The target is a bacterial protein of the nuclear transport factor 2 family, possibly one domain of a longer chain. The binder is a nanobody, a single antibody domain of 115 residues.

Target sequence: MTRHSSAAQSVASAVHTRLLTNRQVVEDFLDLINREGRVRDAFERHVGEEYIQHSPGVANGREAAIELLTGFVSSPGFAPVVKRIVSDHDVVVTFMHLVIDSHPGGLAVVDIWRLNDSKIVEHWDVVQAVPSTSANGNSMF

Starting nanobody sequence: QVQLQESGGGLVQPGGSLRLSCAASGSISNFLFLGWYRQPPGKQREWVATIIGQVIELYADSVKGRFAISRDNAKNTVYLQMNDLKPEDTAVYYCNAERGSDSSWGQGTQVTVSS

The predicted pose of the binder on its target:
Amino acid sequence: MTRHSSAAQSVASAVHTRLLTNRQVVEDFLDLINREGRVRDAFERHVGEEYIQHSPGVANGREAAIELLTGFVSSPGFAPVVKRIVSDHDVVVTFMHLVIDSHPGGLAVVDIWRLNDSKIVEHWDVVQAVPSTSANGNSMF
Amino acid sequence: QVQLQESGGGLVQPGGSLRLSCAASGSISNFLFLGWYRQPPGKQREWVATIIGQVIELYADSVKGRFAISRDNAKNTVYLQMNDLKPEDTAVYYCNAERGSDSSWGQGTQVTVSS
Repeated sequence: MTRHSSAAQSVASAVHTRLLTNRQVVEDFLDLINREGRVRDAFERHVGEEYIQHSPGVANGREAAIELLTGFVSSPGFAPVVKRIVSDHDVVVTFMHLVIDSHPGGLAVVDIWRLNDSKIVEHWDVVQAVPSTSANGNSMF
Repeated sequence: QVQLQESGGGLVQPGGSLRLSCAASGSISNFLFLGWYRQPPGKQREWVATIIGQVIELYADSVKGRFAISRDNAKNTVYLQMNDLKPEDTAVYYCNAERGSDSSWGQGTQVTVSS
């Protein structure tokens, strides 16, 4: 094994791995959860050792978040639709219409993700029911 | 599946209050959604309120500011405090508990708001 050949292989592999932007990390994380139902796999792939939770509906720790999201994924009619993604520096914000049979009109969900070294390390959210009426006649989405 | 039993319904005048209780046969601490629905006379069942996880409360527009949902895990009970009741709140009220595809419903309790 030559150092030149091994180093070139290492750099190519590292570059390929690190080509994911923070937005792409969150997109793949959400795809694994929302489309594939692979909540634990998503956390193993994209969440760091540190995971600071600010959602008032979720207990501390990664396992509580996994348990909650597994419940959502398993719910009848679960069909989330990401409407907007905004990325700036170490933060990604996602705005989602969470369609679910138990809540007519669905839920409006904003998640804020902070990343460090391409891993999710902190989370906030805001959740509300989608109202049946609107003062302006526009949807929330 | 957990068994659910509602109580606390009755006849009340407009502007009055009632507190509904939903007793569960087992632990509710693990349930993702705990909620209340109602079926007005001759109409389809409609959503009223939900607790997601432990503390996130959601309400239908028609009851927001008047109704309050709560849970007591130690008593395995979900409550619906209903204030400023109106004739259109007349319905059979159902408790619901959901965890993934598991869904349990109570038998319902009648609330009638009439002068």

Both chains are numbered sequentially from their first residue, so the nanobody numbers do not follow an antibody scheme. The site on the target combines a helical patch (Leu68, Gly71, Phe72, Ser74), strand residues (Leu107, Val127, Gln128, Ala129) and loops around Pro56-Gly57, Ser75-Pro76, Ile100-Pro104 and Pro131-Thr133. It is largely greasy, with polar groups at its edges.

In the starting model, the nanobody's first loop (CDR1) places Leu32 against target Leu68, Gly71 and Phe72, and Phe33 against Phe72, Ile100 and His103. In the second loop (CDR2), Thr50 hydrogen-bonds to His103, Ile52 meets Phe72, and Val55 and Ile56 reach Pro56 and Gly57. Framework residues Tyr37 and Asp61 hydrogen-bond to the target's backbone at Ser102 and Ser132. All structures here are computer models, and every verdict on binding is a prediction computed from them, not a measurement.

The first variant carries Leu32→Phe in CDR1 and Ser101→Leu in the third loop (CDR3). It comes out level with the working design in the prediction, so the starting sequence is kept. Phe32 touches target Glu67 and Leu68 but gives up Gly71 and Phe72, while Leu101 only grazes Ser74, as Ser101 did. The larger ring probably sits less well in the space leucine fills, though any cost to predicted binding is too small to show.

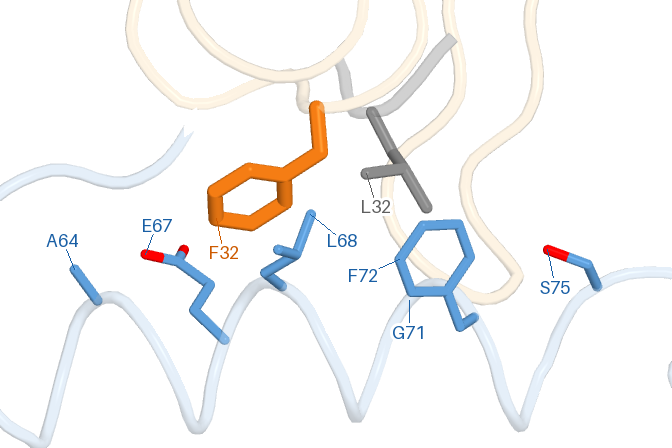
Leu32→Phe beside target residues Glu67, Leu68, Gly71 and Phe72, with the old side chain in gray, the new one in orange and the target's residues in blue. Each close-up shows one of several predicted models, with close polar atoms joined by dashes; only those that persist from model to model count as bonds in the text.

Next come Leu32→Asn and Gly100→Leu, together. This variant underperforms in silico, and the working design stands. Leu32 lies on the greasy helical patch; Gly100, in CDR3, makes light contact with Gly71, Ser74, Ser75 and Pro76. The model settles on no clear placement for either new side chain, so contacts cannot divide the blame. A polar asparagine is plausibly a poor match for Leu68 and Phe72.

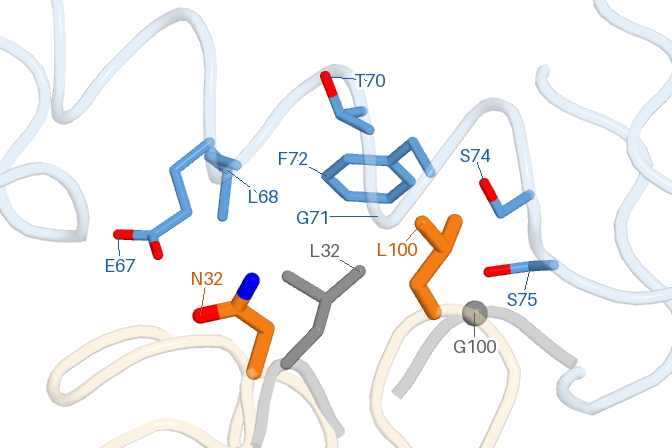
Leu32→Asn and Gly100→Leu, laid onto the earlier design's pose, near target residues Leu68, Gly71, Phe72, Ser74 and Ser75.

The next variant pairs Gly53→Ala in CDR2 with Ser101→Pro in CDR3, and it is predicted to improve binding. It becomes the working design. Ala53 keeps a light touch on target Gly57 and adds one on Leu68; Pro101 keeps Ser74 and adds Pro76. Nearby, Ile52 gains Leu107 and Val55 gains Gly57, while Leu58 loses Gln128. The small nonpolar additions may suit this surface, but the pair was tried together and neither change can claim the gain.

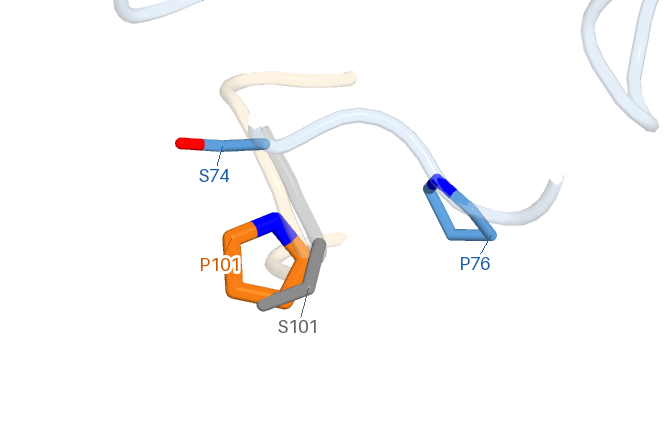
Ser101→Pro beside target residues Ser74 and Pro76.

Val55→Tyr, in CDR2, is made alone and comes out ahead in the prediction, so it is carried forward. Val55 rests on target Gly57; Tyr55 covers both Pro56 and Gly57. The likely reason is size: the broad ring spreads over more of this loop than valine can.

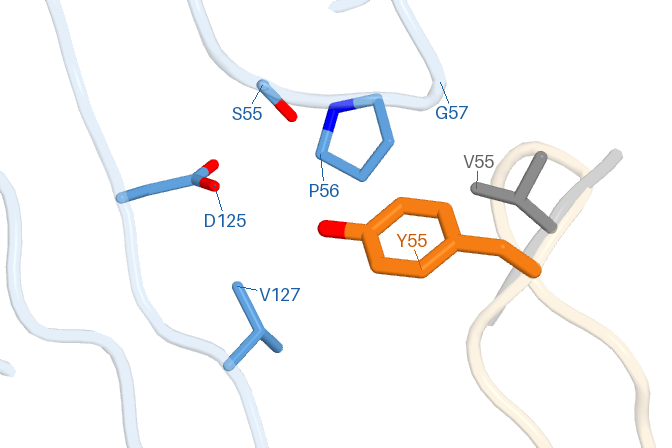
Val55→Tyr at the target loop formed by Ser55, Pro56 and Gly57.

Leu32→Met and Tyr55→Asn are then combined. The variant is predicted to impair binding, and the working design is unchanged. Met32 holds target Leu68 and Phe72 but loses Gly71, and Asn55 has only slight contact with Pro56 and Gly57, where Tyr55 lay firmly. Both positions lose contact, which fits the result without showing which loss matters more.

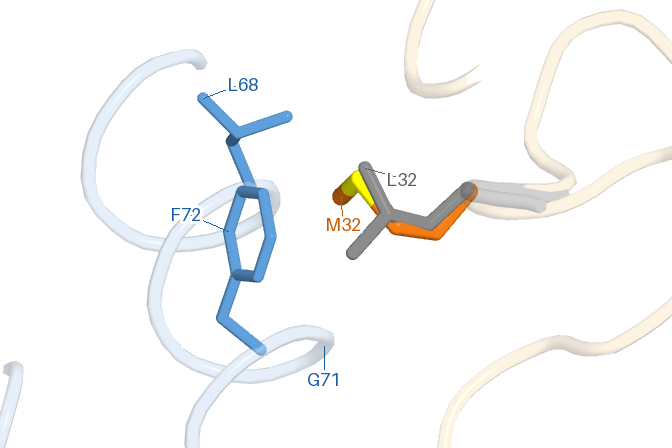
Leu32→Met against target residues Leu68, Gly71 and Phe72.

A variant with Tyr55→Lys and Glu98→Val also falls behind in silico, and it is set aside. Lys55 still lies on target Pro56 but no longer on Gly57. In CDR3, Glu98 hydrogen-bonds to Ser102; Val98 cannot, and merely brushes Ser75. Tyr37 and Trp47 pick up contacts elsewhere, evidently without making up the difference. Losing a polar partner for Ser102 may contribute, but the lysine change is not separated from it.

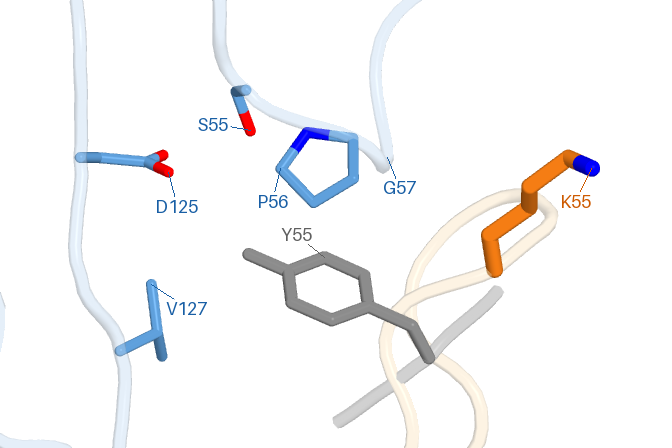
Tyr55→Lys near target residues Ser55, Pro56, Gly57 and Asp125.

Ala53→Pro is tested alone and is computed to be unfavorable, so Ala53 stays. Pro53 actually sits more firmly on target Leu68 than alanine does, yet neighboring Ile52 loses its contact with Phe72. Proline is rigid, and it may disturb the loop enough to cost more than it brings.

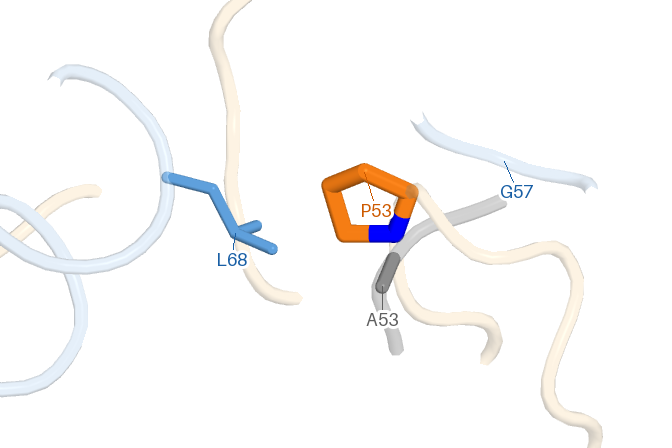
Ala53→Pro beside target residues Gly57 and Leu68.

Asn30→Ser and Phe33→Tyr, both in CDR1, leave the prediction essentially unmoved, and the working design is retained. Ser30 loses a faint contact with target Glu67. Phe33 lies on Phe72 and Ile100; Tyr33 keeps Ile100, gives up Phe72, and gains contact and a hydrogen bond with Ser75. The new polar contact may offset the lost greasy one, with the aromatic ring preserved.

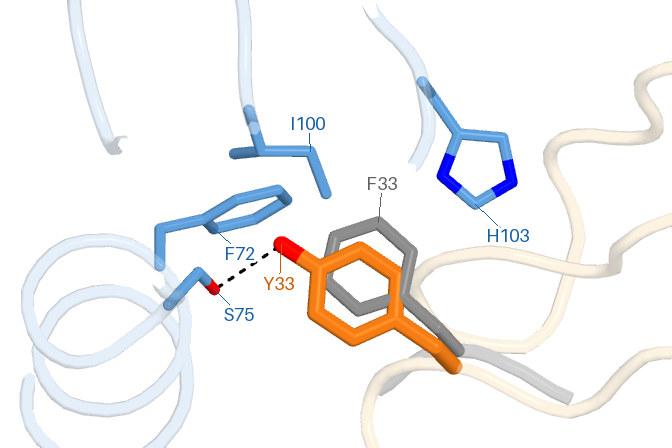
Phe33→Tyr among target residues Phe72, Ser75, Ile100 and His103.

With Ile56→Leu in CDR2 and Gly100→Ser in CDR3, the variant comes out behind in the prediction, and neither change is kept. Leu56 touches the same target residues as Ile56, Leu107 and Val127. Ser100 retains only a light touch on Ser74, having lost Gly71, Ser75 and Pro76. The thinner contact at position 100 may matter, but a subtle misfit of leucine cannot be excluded.

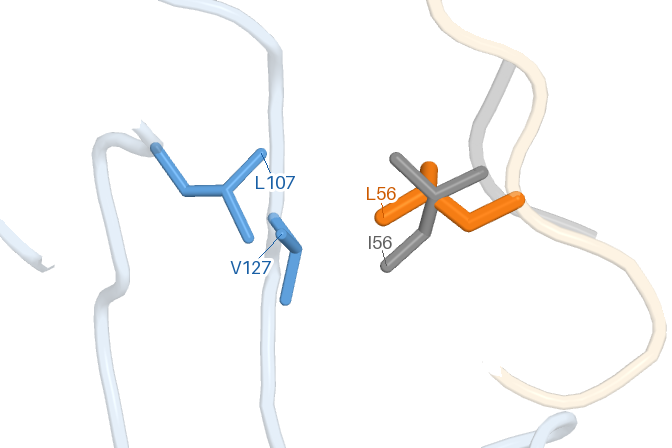
Ile56→Leu against target residues Leu107 and Val127.

Asn30→Lys joins Gly100→Leu in a variant that underperforms in silico; the working design holds. Lys30 grazes target Glu67 just as Asn30 does, despite its opposite charge to that glutamate. Leu100 gains firm contact with Ser75 and Pro76, but Phe33 loses Phe72. The bulky leucine may push the nearby loops into a poorer fit, making its added contact a bad trade.

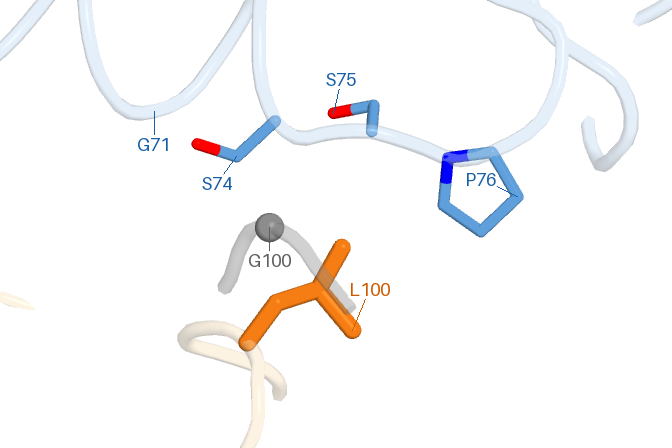
Gly100→Leu near target residues Gly71, Ser74, Ser75 and Pro76.

Tyr55→Thr and Glu98→Asp together outperform the working design in silico and replace it. The contacts do not explain this: Thr55 only skims target Gly57 where Tyr55 covered Pro56 and Gly57, and Asp98 has no steady contact where Glu98 bonded to Ser102. The lesson is caution, since fewer listed contacts need not mean weaker predicted binding. Which change helps remains open.

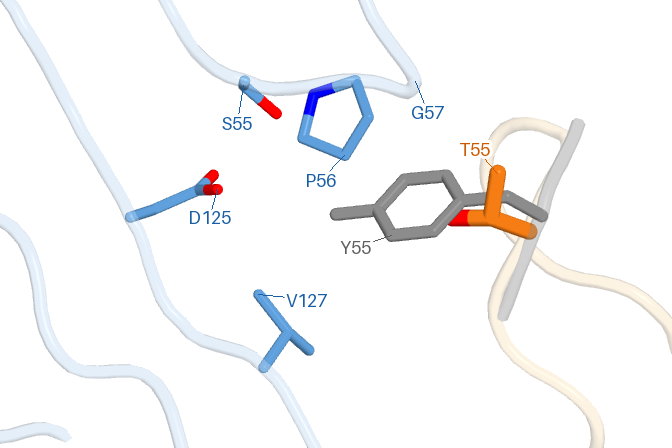
Tyr55→Thr at target residues Ser55, Pro56 and Gly57.

Phe33→Met, a single change in CDR1, is predicted to impair binding severely, and Phe33 remains. Phe33 rests on target Phe72 and Ile100; Met33 has only glancing contact with Ser75, Ile100, Ser102 and His103. New contacts from Tyr37, Trp47 and Thr55 do not rescue it. Methionine is greasy but flexible and not aromatic, so it probably cannot replace the flat ring.

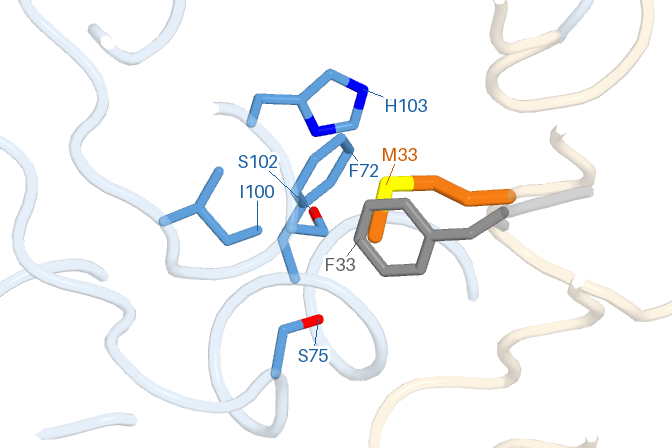
Phe33→Met among target residues Phe72, Ser75, Ile100, Ser102 and His103.

Leu32→Asp and Phe33→Leu change both central CDR1 residues at once. The variant falls far behind in the prediction and is dropped. Neither side chain has a placement the model can be trusted on, so the contacts give no detailed account. A negative charge facing target Leu68 and Phe72 is an unpromising exchange for leucine, and the ring at 33 is gone as well.

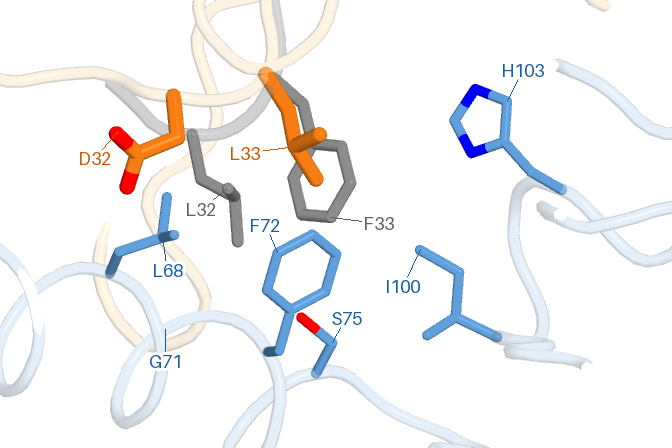
Leu32→Asp and Phe33→Leu, laid onto the earlier design's pose, near target residues Leu68, Gly71, Phe72, Ile100 and His103.

Phe33→Ile is paired with Thr55→Phe, and the result is computed to be strongly unfavorable. The working design keeps Phe33 and Thr55. The modelled placement is again too uncertain to read contacts from. Isoleucine lacks the aromatic face that Phe33 offers target Phe72 and Ile100, a likely part of the loss, though the bulky Phe55 may share in it.

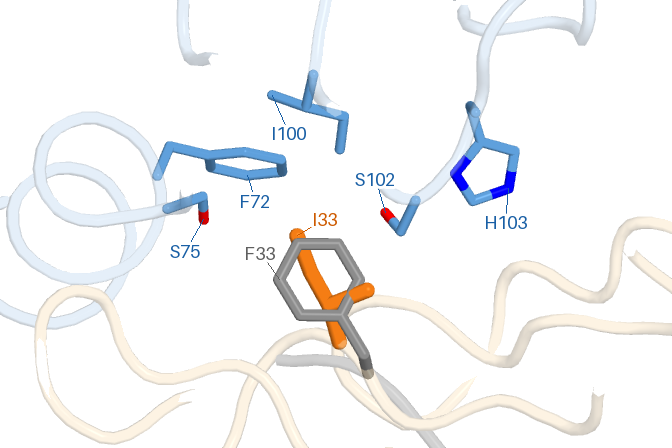
Phe33→Ile beside target residues Phe72, Ser75, Ile100 and His103.

Phe33→Val and Ile56→Ser also lead to a large predicted loss, and the working design is untouched. Phe33 covers target Phe72 and Ile100, and Ile56 covers Val127; neither replacement is reliably placed. Both changes remove greasy bulk from a greasy surface, which plausibly hurts, in proportions this pair cannot reveal.

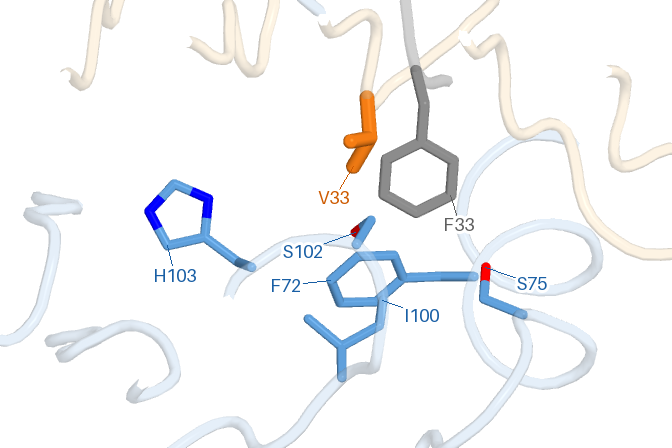
Phe33→Val beside target residues Phe72, Ile100, Ser102 and His103.

Ile52→Leu in CDR2 and Ser103→Glu in CDR3 come out ahead in the prediction, and both are carried forward. Leu52 keeps target Phe72 but gives up Leu107, while Glu103, like Ser103, has no steady contact. Elsewhere Tyr37 regains its bond to the backbone of Ser102, Trp47 gains Ala129 and Thr55 gains Pro56, but Leu58 loses His103 and Ala129. With such mixed shifts, the contacts do not settle the cause.

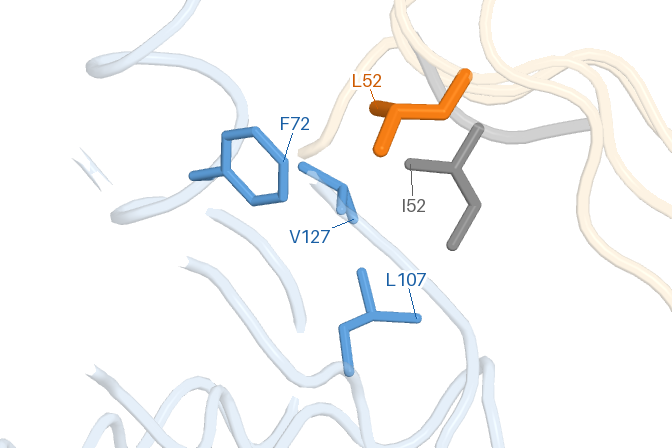
Ile52→Leu near target residues Phe72, Leu107 and Val127.

Leu32→Val, made alone, is predicted to impair binding, so leucine stays. Val32 touches the same target residues, Leu68, Gly71 and Phe72, and Ala53 even gains Leu68. Valine is shorter, and it may simply fill the patch less completely.

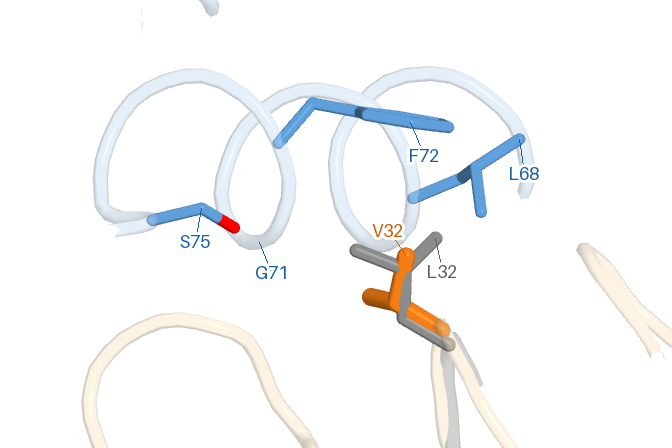
Leu32→Val against target residues Leu68, Gly71 and Phe72.

Thr50→Arg and Leu52→Ile are introduced together and are computed to be highly unfavorable; the working design is kept. Thr50 contacts and hydrogen-bonds to target His103, while Leu52 lies on Phe72. Neither new side chain is placed with confidence. Since Ile52 served in earlier working designs, the large, charged Arg50 is the likelier problem, but the pair does not prove it.

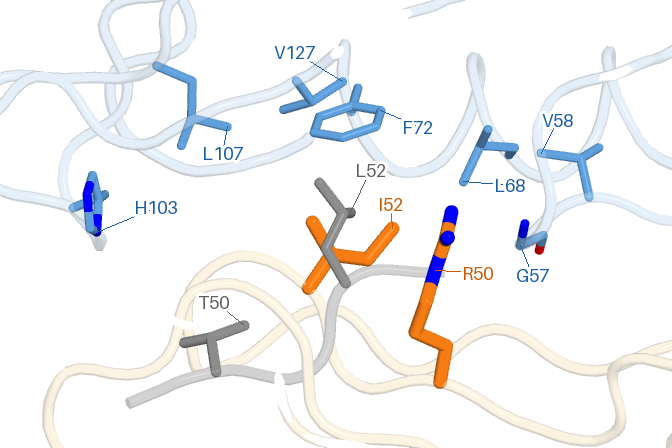
Thr50→Arg and Leu52→Ile near target residues Phe72, His103, Leu107 and Val127.

The best design overall is therefore the variant that brought in Leu52 and Glu103, on top of Ala53, Thr55, Asp98 and Pro101. It is predicted to bind far better than the starting nanobody, and its modelled interface is confident.

Final nanobody sequence: QVQLQESGGGLVQPGGSLRLSCAASGSISNFLFLGWYRQPPGKQREWVATILAQTIELYADSVKGRFAISRDNAKNTVYLQMNDLKPEDTAVYYCNADRGPDESWGQGTQVTVSS

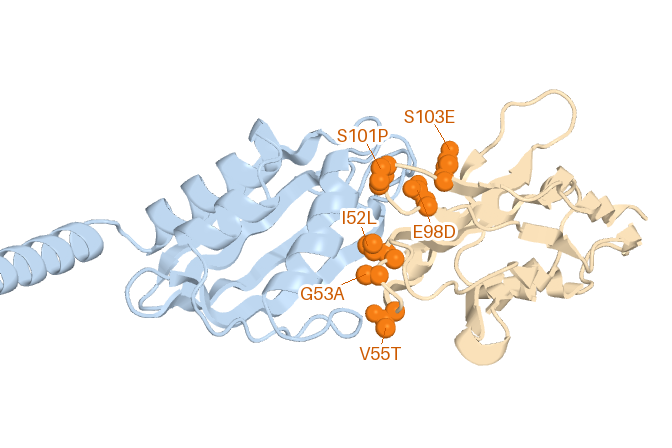
The whole final complex, with the target in pale blue, the nanobody in pale orange and the side chains that differ from the start as orange spheres.

What the predictions favor is a greasy, well-fitted center with polar anchors around it. At nanobody position 33, keep an aromatic residue against target Phe72 and Ile100: tyrosine is tolerated alongside a change at 30, methionine alone is severely unfavorable, and every variant with leucine, isoleucine or valine there fares as badly. At 32, leucine suits the Leu68-Gly71-Phe72 patch best. Valine alone is worse, phenylalanine is neutral in a pair, and variants with methionine, asparagine or aspartate lose ground.

In CDR2, Thr50 is worth keeping for its hydrogen bond to His103, and arginine there looks risky. Leucine at 52 and alanine at 53 both arrive in improved pairs, while proline at 53 is unfavorable by itself. Position 55 is less simple: tyrosine beats valine, yet threonine, together with Asp98, does better still. Ile56 is best left alone, since both variants that alter it lose ground.

In CDR3, Gly100 seems to want to stay small, as every variant with leucine or serine there falls behind, always with a second change present. Pro101, Asp98 and Glu103 belong to winning pairs, so their own worth is unproven. In the framework, Tyr37 and Asp61 supply polar anchors to the target's backbone at Ser102 and Ser132, and Trp47 adds contact with His103, Pro104 and Ala129; none of these three was varied. Above all, avoid losing the ring at 33 or putting polar or charged groups on the helical patch, and do not judge a change by its number of contacts alone.